# Designing a minibinder against a Mesorhizobium cupin

The target is a cupin domain-containing protein from an unclassified Mesorhizobium.

Target sequence: MLRREERPVVPVGRYGRKMLLSRRPIHQFEAYAGHFEVGGSTGDETYAHSGEHEMFMVLKGTVELTLADERHVMHEGDSVEYATSVPHRTVNVGDTPAEVLWIIAPPTAGAFELDQYRPGNRSHPGE

Starting binder sequence: GIVHARELSKEVKAEIRAMVRANKGLPVEELLKKEKAILKKHGITKMDPREAVEFVFDVLVPPP

Folding the sequences together gives this model.
């Protein structure tokens, strides 16, 4: 069980933060919640990584997902799957904070790294 | 004025990324001090503090 207030959290991209939803040990997949202020994003450029498949869903607000050279405006409840080797970028194009979900399989080193930034941990994200 | 992350050269960005990767075991505060030293070496004395933190974390824990 991982309570909402116990989630490890770090900054992501520009004016964003991501929170780990998986508790160690991570077995089959990892999950993150994301929060983006208006105009916040996963970064200024598309990025890619390899060996994983990702499910992405909008929980609140409106985002624009770039997949390779395609742009998709996604609303609350919309979901998509892609290989993480496809260049991707997400930006909050709405006028309210956006909330998103990422599920990645197989697990990456990123979940291990993020787990160190739990609330009340000696190592904090520097905010 | 204040320098933003998008204004950093590819060379400066690459140097900061290499430093973070080489020092992943250090506390974030130490990584931020080392980032500031690299920026100063390249003539940048004031960078947006939020963006400086964001840049380091994107190397430590890449976006999903």
């Amino acid at each position: 069980m991982l309570r909402r207030e116990e989630r490890p959290v770090v900054p992501v991209g520009r004016y964003g933060r991501k929170m780990l939803l998986s508790r160690r040990p991570i077995h089959q997949f990892e999950a993150y919640a994301g929060h983006f202020e208006v105009g916040g994003s996963t970064g200024d450029e598309t990025y890619a990584h390899s060996g994983e498949h990702e499910m992405f869903m909008v929980l609140k607000g409106t985002v624009e997902l770039t997949l390779a050279d395609e742009r998709h405006v996604m609303h609350e409840g919309d979901s998509v799957e892609y290989a993480t080797s496809v260049p991707h970028r997400t930006v909050n194009v709405g006028d309210t904070p956006a909330e998103v979900l990422w599920i990645i399989a197989p697990p990456t080193a990123g979940a291990f790294e993020l787990d160190q930034y739990r609330p009340g941990n000696r190592s904090h994200p520097g905010e | 004025g204040i320098v933003h992350a998008r204004e950093l050269s590819k060379e400066v960005k690459a140097e900061i990324r290499a430093m973070v990767r080489a020092n992943k075991g250090l506390p974030v505060e130490e990584l931020l001090k080392k980032e500031k030293a690299i920026l100063k070496k390249h003539g940048i004395t004031k960078m947006d503090p939020r963006e400086a933190v964001e840049f380091v974390f994107d190397v430590l824990v890449p976006p999903p």

All structures and binding outcomes here are computed predictions, and none has been measured.

## The binder's third helix and C-terminal tail

Bearing the F57Y substitution, the binder is predicted to bind the target more strongly than the starting design. In helix 3, F57 packs against target V10, P11, Y117 and P125. Tyrosine gives up P125 but keeps the rest and adds a hydrogen bond to the Y117 backbone. Binder L60 and V61 also settle against Y117, and binder K24 forms a salt bridge with target E113. The added hydroxyl probably helps position the ring without sacrificing its nonpolar face. This variant becomes the reference, the best design so far, on which further substitutions are made.

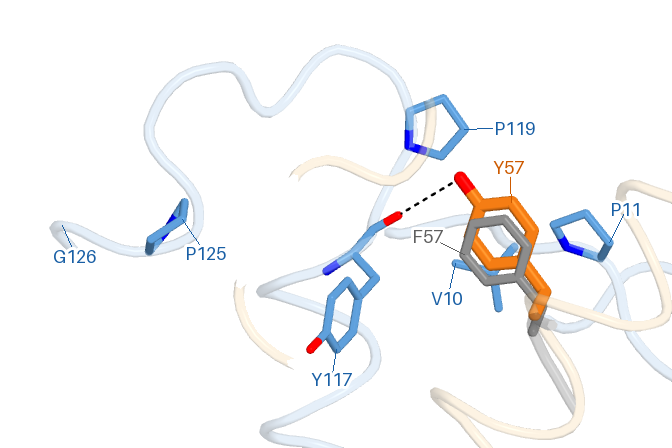
F57Y near target V10, P11 and Y117, with the old side chain in gray, the new one in orange and target residues in blue. Throughout, dashed lines are the polar contacts of just the one model drawn; the description keeps to bonds found in a majority of the models.

The binder bearing P64A is predicted to stick to the target far worse than the reference. The terminal proline packs against target K18, Y32 and W102, while its backbone hydrogen-bonds to Y47 and H88. With alanine, the binder has no reliable placement. The proline ring likely both fills this aromatic pocket and holds the backbone ready for those bonds.

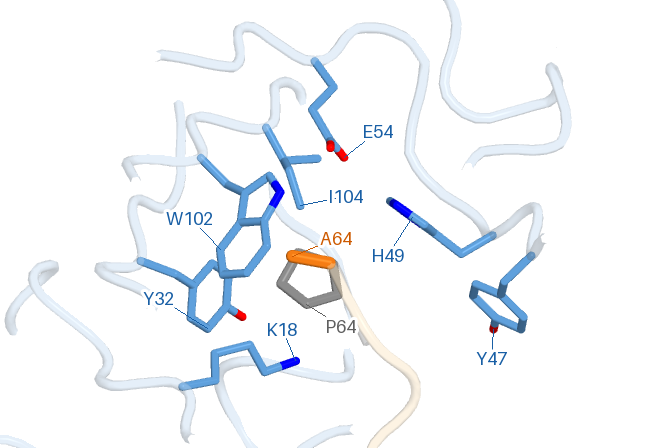
P64A among target K18, Y32, Y47 and W102.

## Around target Y117

In the model, the G25T variant looks like a far worse binder than the reference. G25, in a binder loop, only grazes target Y117 and H124. Threonine makes no lasting contact, and the hydrogen bond from binder Y57 to Y117 disappears. Glycine can adopt backbone angles that a branched residue resists, so the cost may lie in the loop's shape.

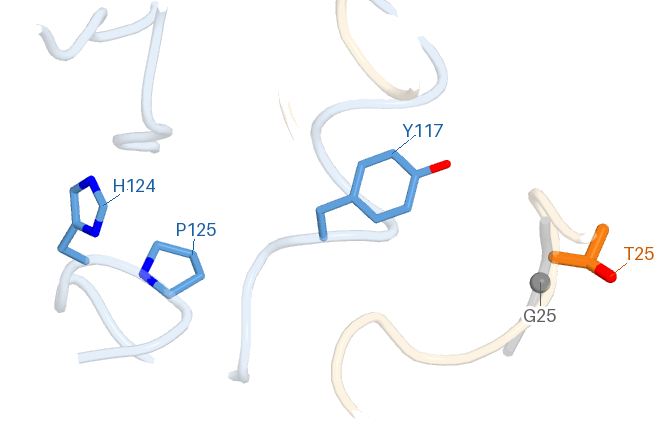
G25T near target Y117, H124 and P125.

The binder is changed by V28Q, and what follows for predicted binding is a large impairment. V28, in helix 2, rests on target Y117, whereas the longer, polar glutamine finds no steady partner. Binder D58 also loses its hydrogen bond to target G13, and binder V61 loses its bond to K18 and its packing on E113. A compact nonpolar group here seems to help seat the wider interface.

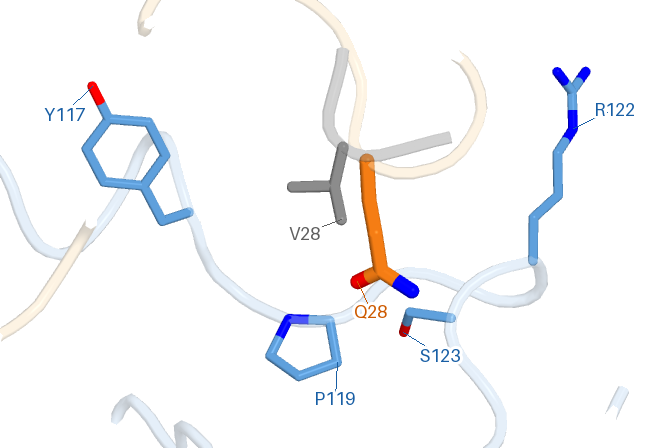
V28Q near target Y117, P119 and R122.

## Helix 3 and its neighboring tail

With the E54Y substitution, the binder is expected to bind much less strongly. Binder E54 lies against target G13 and R14 and hydrogen-bonds to the backbone of Y15. The tyrosine variant cannot be placed with confidence. A bulky ring may be hard to accommodate so close to the backbone of this target loop.

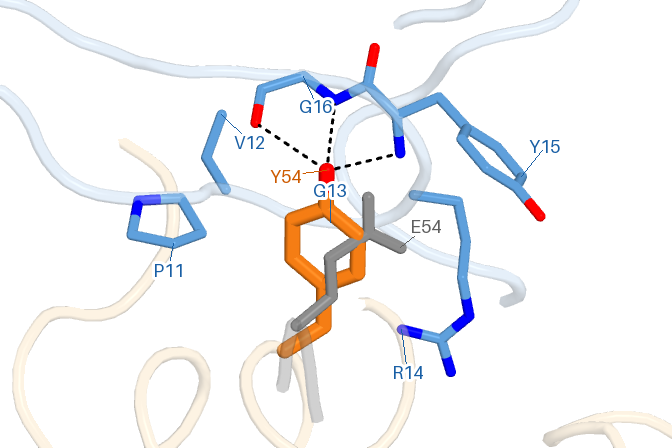
Binder substitution E54Y beside target G13, R14 and Y15.

The binder bearing L60I is predicted to hold the target less well than the reference. L60, in helix 3, packs on target Y117, but isoleucine only brushes Y117 and E113. The binder also loses its K24 salt bridge, Y57 hydrogen bond and V61 packing on Y117. These side chains are equally large and similarly hydrophobic, which points to shape: isoleucine branches nearer the backbone and may not reach the ring as well.

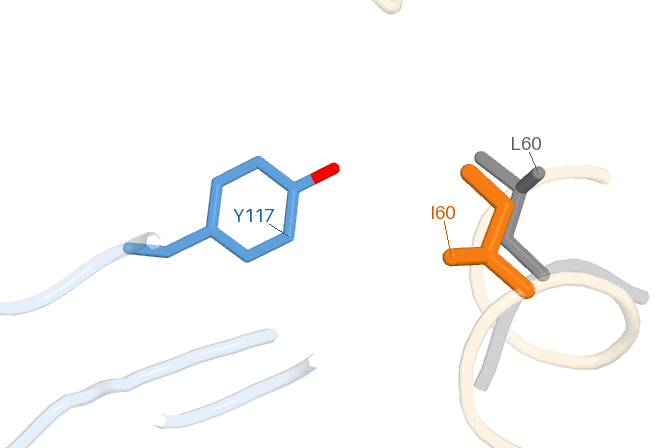
L60I beside target Y117.

The R50I variant looks, in the prediction, like a much poorer binder. In helix 3, R50 packs against target Y15 and forms a salt bridge with E37. Isoleucine leaves the complex without a dependable arrangement. Arginine can lie along an aromatic ring while offering a positive charge, and a short hydrocarbon presumably cannot replace that combination.

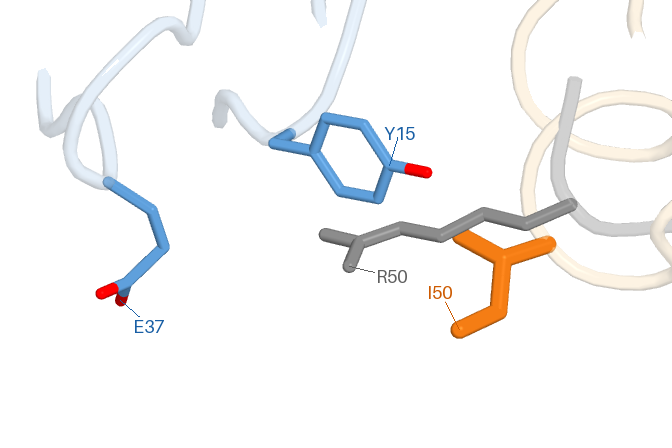
R50I near target Y15 and E37.

D58L brings a large impairment in computed binding. Binder D58, also in helix 3, hydrogen-bonds to the backbone of target G13, and with leucine the model settles on no clear binding mode. Leucine has a similar outline but cannot accept a hydrogen bond, so it probably leaves a polar backbone group covered and unpaired.

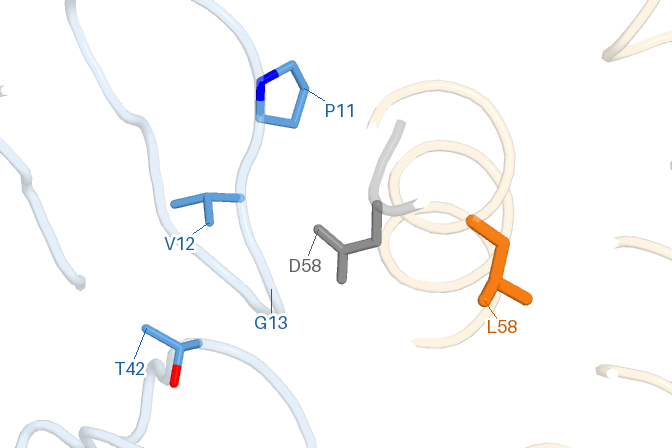
D58L, with the variant laid onto the earlier design's pose, near target V12, G13 and T42.

Carrying E54Q, the binder is predicted to bind far less strongly. The glutamate's packing on target G13 and R14 and its bond to Y15 give way to an uncertain placement. Glutamine is almost the same size, so bulk alone cannot explain this. Glutamate may pay for its length through its charge near target R14 and its ability to accept hydrogen bonds, which the neutral amide only partly shares.

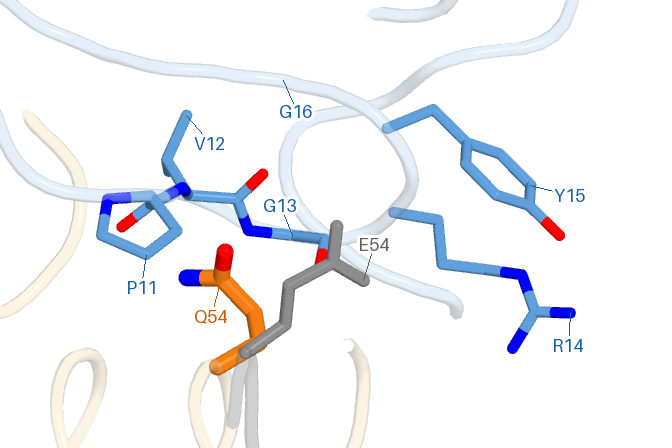
Binder substitution E54Q beside target G13, R14 and Y15.

The binder bearing P63E is expected to stick far worse than the reference. In the tail, P63 packs against target V12 and Y47, and the glutamate variant yields no trustworthy complex. The substitution puts a charge against a largely nonpolar surface and loosens a run of prolines. Either effect could unseat the neighboring P64.

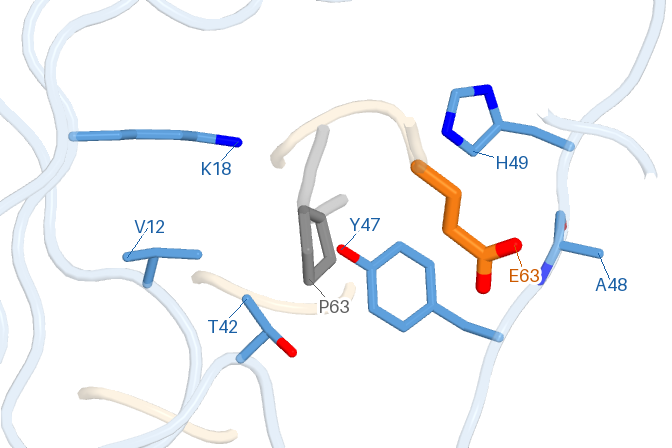
P63E, with the variant laid onto the earlier design's pose, near target V12, K18 and Y47.

The E54A variant looks like a better binder than the reference in the prediction. Alanine still packs on target G13 but gives up the R14 contact and the Y15 hydrogen bond. Elsewhere, binder K13 gains salt bridges with target D44 and E45, and binder R6 packs on D44. Binder K24 loses its bridge to E113, and binder E51 its hydrogen bond to Y15.

A small side chain may let the binder settle toward the acidic D44–E45 loop. On that reading, alanine avoids crowding, glutamate offsets it with favorable polar interactions, and glutamine and tyrosine do neither. The design with F57Y+E54A becomes the reference.

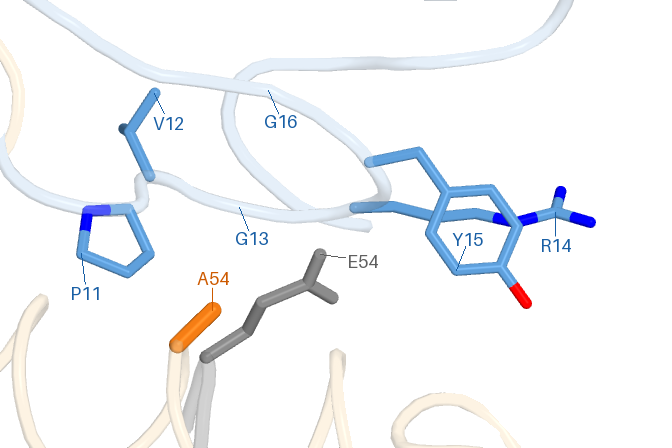
Binder substitution E54A beside target G13, R14 and Y15.

When the binder is changed by V61H, predicted binding is impaired. At the start of the tail, V61 packs on target K18, E113, L114 and Y117, and its backbone hydrogen-bonds to K18. Histidine keeps that bond and the L114 and Y117 packing, and even adds a hydrogen bond to Y117. However, it loses the K18 and E113 packing, along with the binder's K13–D44 and R17–E45 salt bridges and Y57's hydrogen bond. The new bond apparently does not repay a poorer fit.

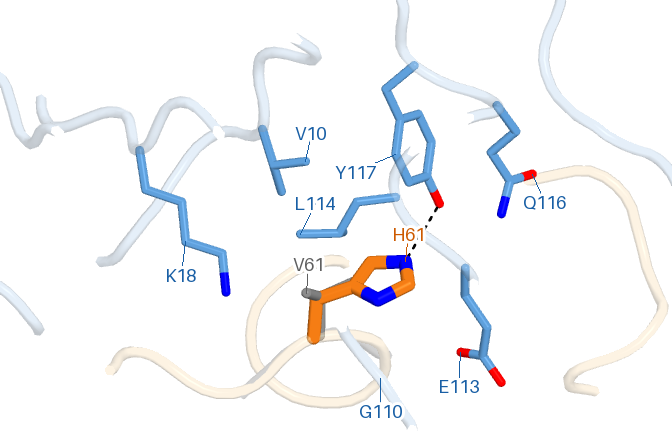
V61H among target K18, E113, L114 and Y117.

## The charged loops and the interface rim

Bearing A5T, the binder is predicted to bind with about unchanged strength. Near the binder's N-terminus, alanine and threonine alike make only glancing contact with target D44. The salt bridge from binder K13 to D44 drops out, without an evident penalty. This position seems too peripheral for the change to matter much, and the reference keeps A5.

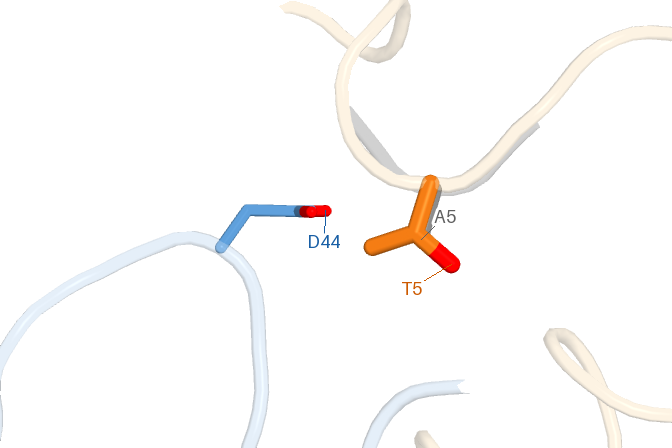
A5T near target D44.

The binder bearing K13R is modelled to stick far worse than the reference. From helix 1, K13 forms salt bridges with target D44 and E45, while arginine retains only the one to E45. Its broad, flat tip may fit this acidic pair less well. Yet A5T loses the same bridge at no clear cost, so that loss alone does not explain the size of the drop.

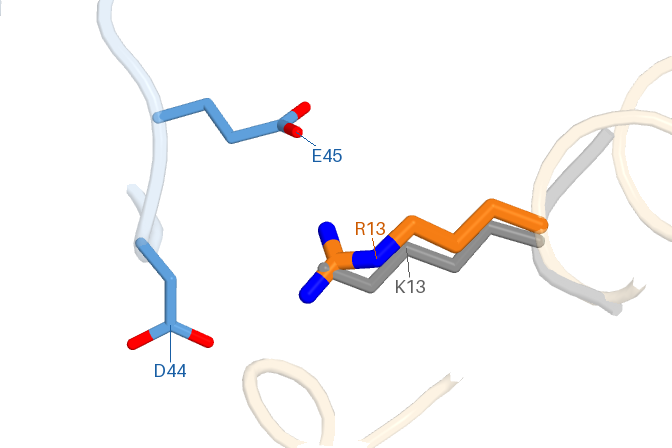
K13R near target D44 and E45.

The E51K variant is predicted to be a much weaker binder. E51, in helix 3, packs against target R14 and forms a salt bridge with it. With lysine, no convincing docked position emerges. Reversing the charge likely turns attraction to R14 into repulsion.

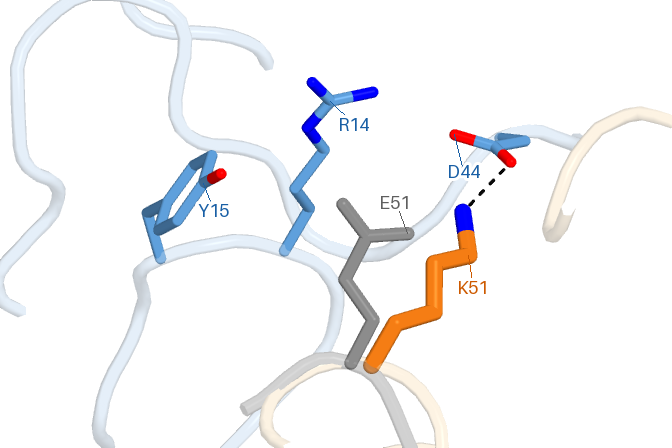
E51K near target R14, Y15 and D44.

P27A impairs computed binding. P27, in the loop before helix 2, just touches target P125, and alanine keeps no steady contact. Farther away, binder K13 loses its bridge to D44 and binder A54 its packing on G13. Since proline contributes so little direct contact, its value may be in stiffening the loop next to binder V28.

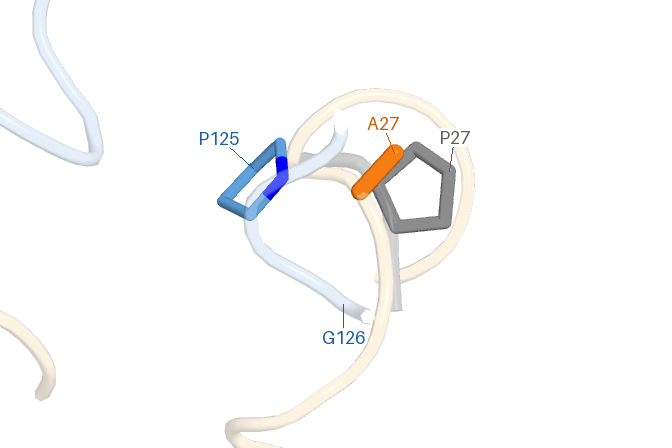
P27A near target P125 and G126.

With K46D, the binder is predicted to bind more strongly than the reference. Neither lysine nor aspartate at this binder loop position makes steady contact with the target, so the contacts do not explain the gain. Longer-range electrostatics or a change in the loop's preferred shape could contribute. K46D joins F57Y and E54A in the reference.

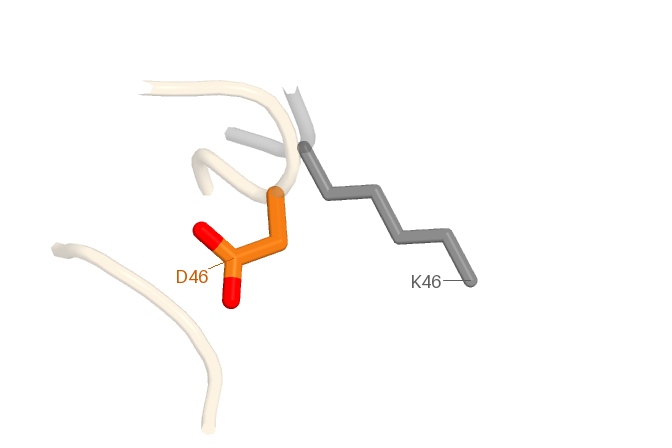
K46D, with no target residue close enough to be drawn.

Made on this new reference, K13R is again predicted to stick far worse. As before, arginine keeps the salt bridge to target E45 and loses the one to D44. New backbone hydrogen bonds, from binder R6 to target D44 and from binder K24 to target Y117, do not compensate. The repeat supports a preference for lysine, though its cause remains uncertain.

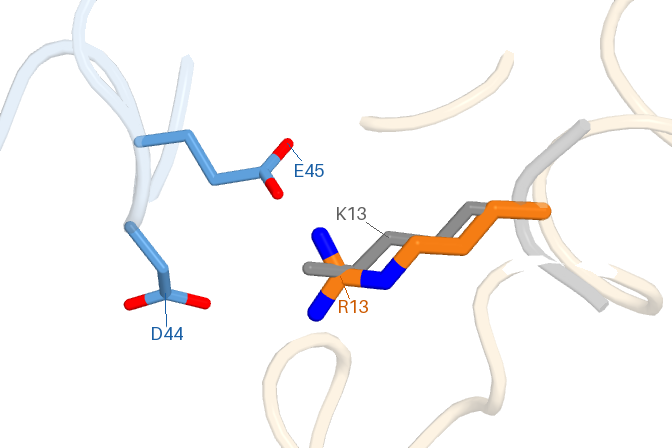
K13R in the design carrying K46D, near target D44 and E45.

## What the target wants from a binder

The best design overall carries K46D+E54A+F57Y. It is predicted to bind far better than the starting design, with a confidently modelled interface.

Final binder sequence: GIVHARELSKEVKAEIRAMVRANKGLPVEELLKKEKAILKKHGITDMDPREAVAFVYDVLVPPP

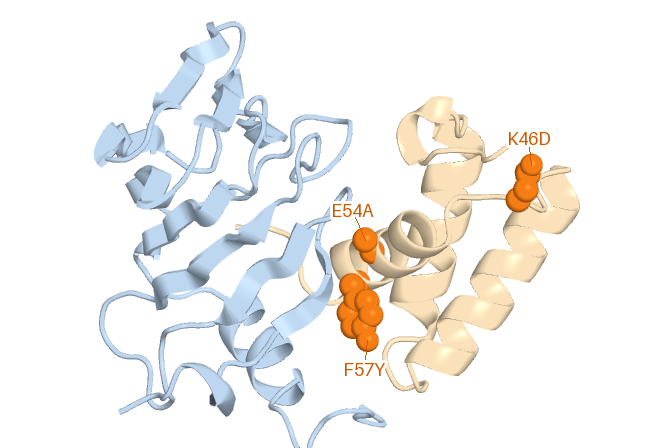
The final complex, with the target in pale blue, the binder in pale orange and side chains that differ from the start as orange spheres.

The predictions favor a proline-rich tail, with binder P63 against target V12 and Y47, and binder P64 among K18, Y32 and W102. Around target Y117, they favor nonpolar side chains of particular shapes: valine at binder positions 28 and 61, and leucine at 60. Tyrosine is preferred at binder position 57, where it packs on target V10, P11 and Y117, although its hydrogen bond is not evident in the final model.

Along the target's G13–Y15 loop, the favored binder has a small alanine at 54 and a hydrogen-bond acceptor, aspartate, at 58. Charges should be complementary: binder R50 with target E37, binder E51 near target R14, and binder K13 with target D44 and E45, supported by binder R17 at E45. With little or no direct contact, binder G25 and P27 are still worth keeping, probably for loop shape, and D46 is favored for reasons the contacts leave open.

The predictions argue against replacing the tail prolines, putting glutamine or tyrosine at binder position 54, trading the polar partners at 50 and 58 for hydrocarbons, or facing target R14 with a lysine at 51. They also caution against assuming that similar residues are interchangeable, since L60I, E54Q and K13R all weaken modelled binding.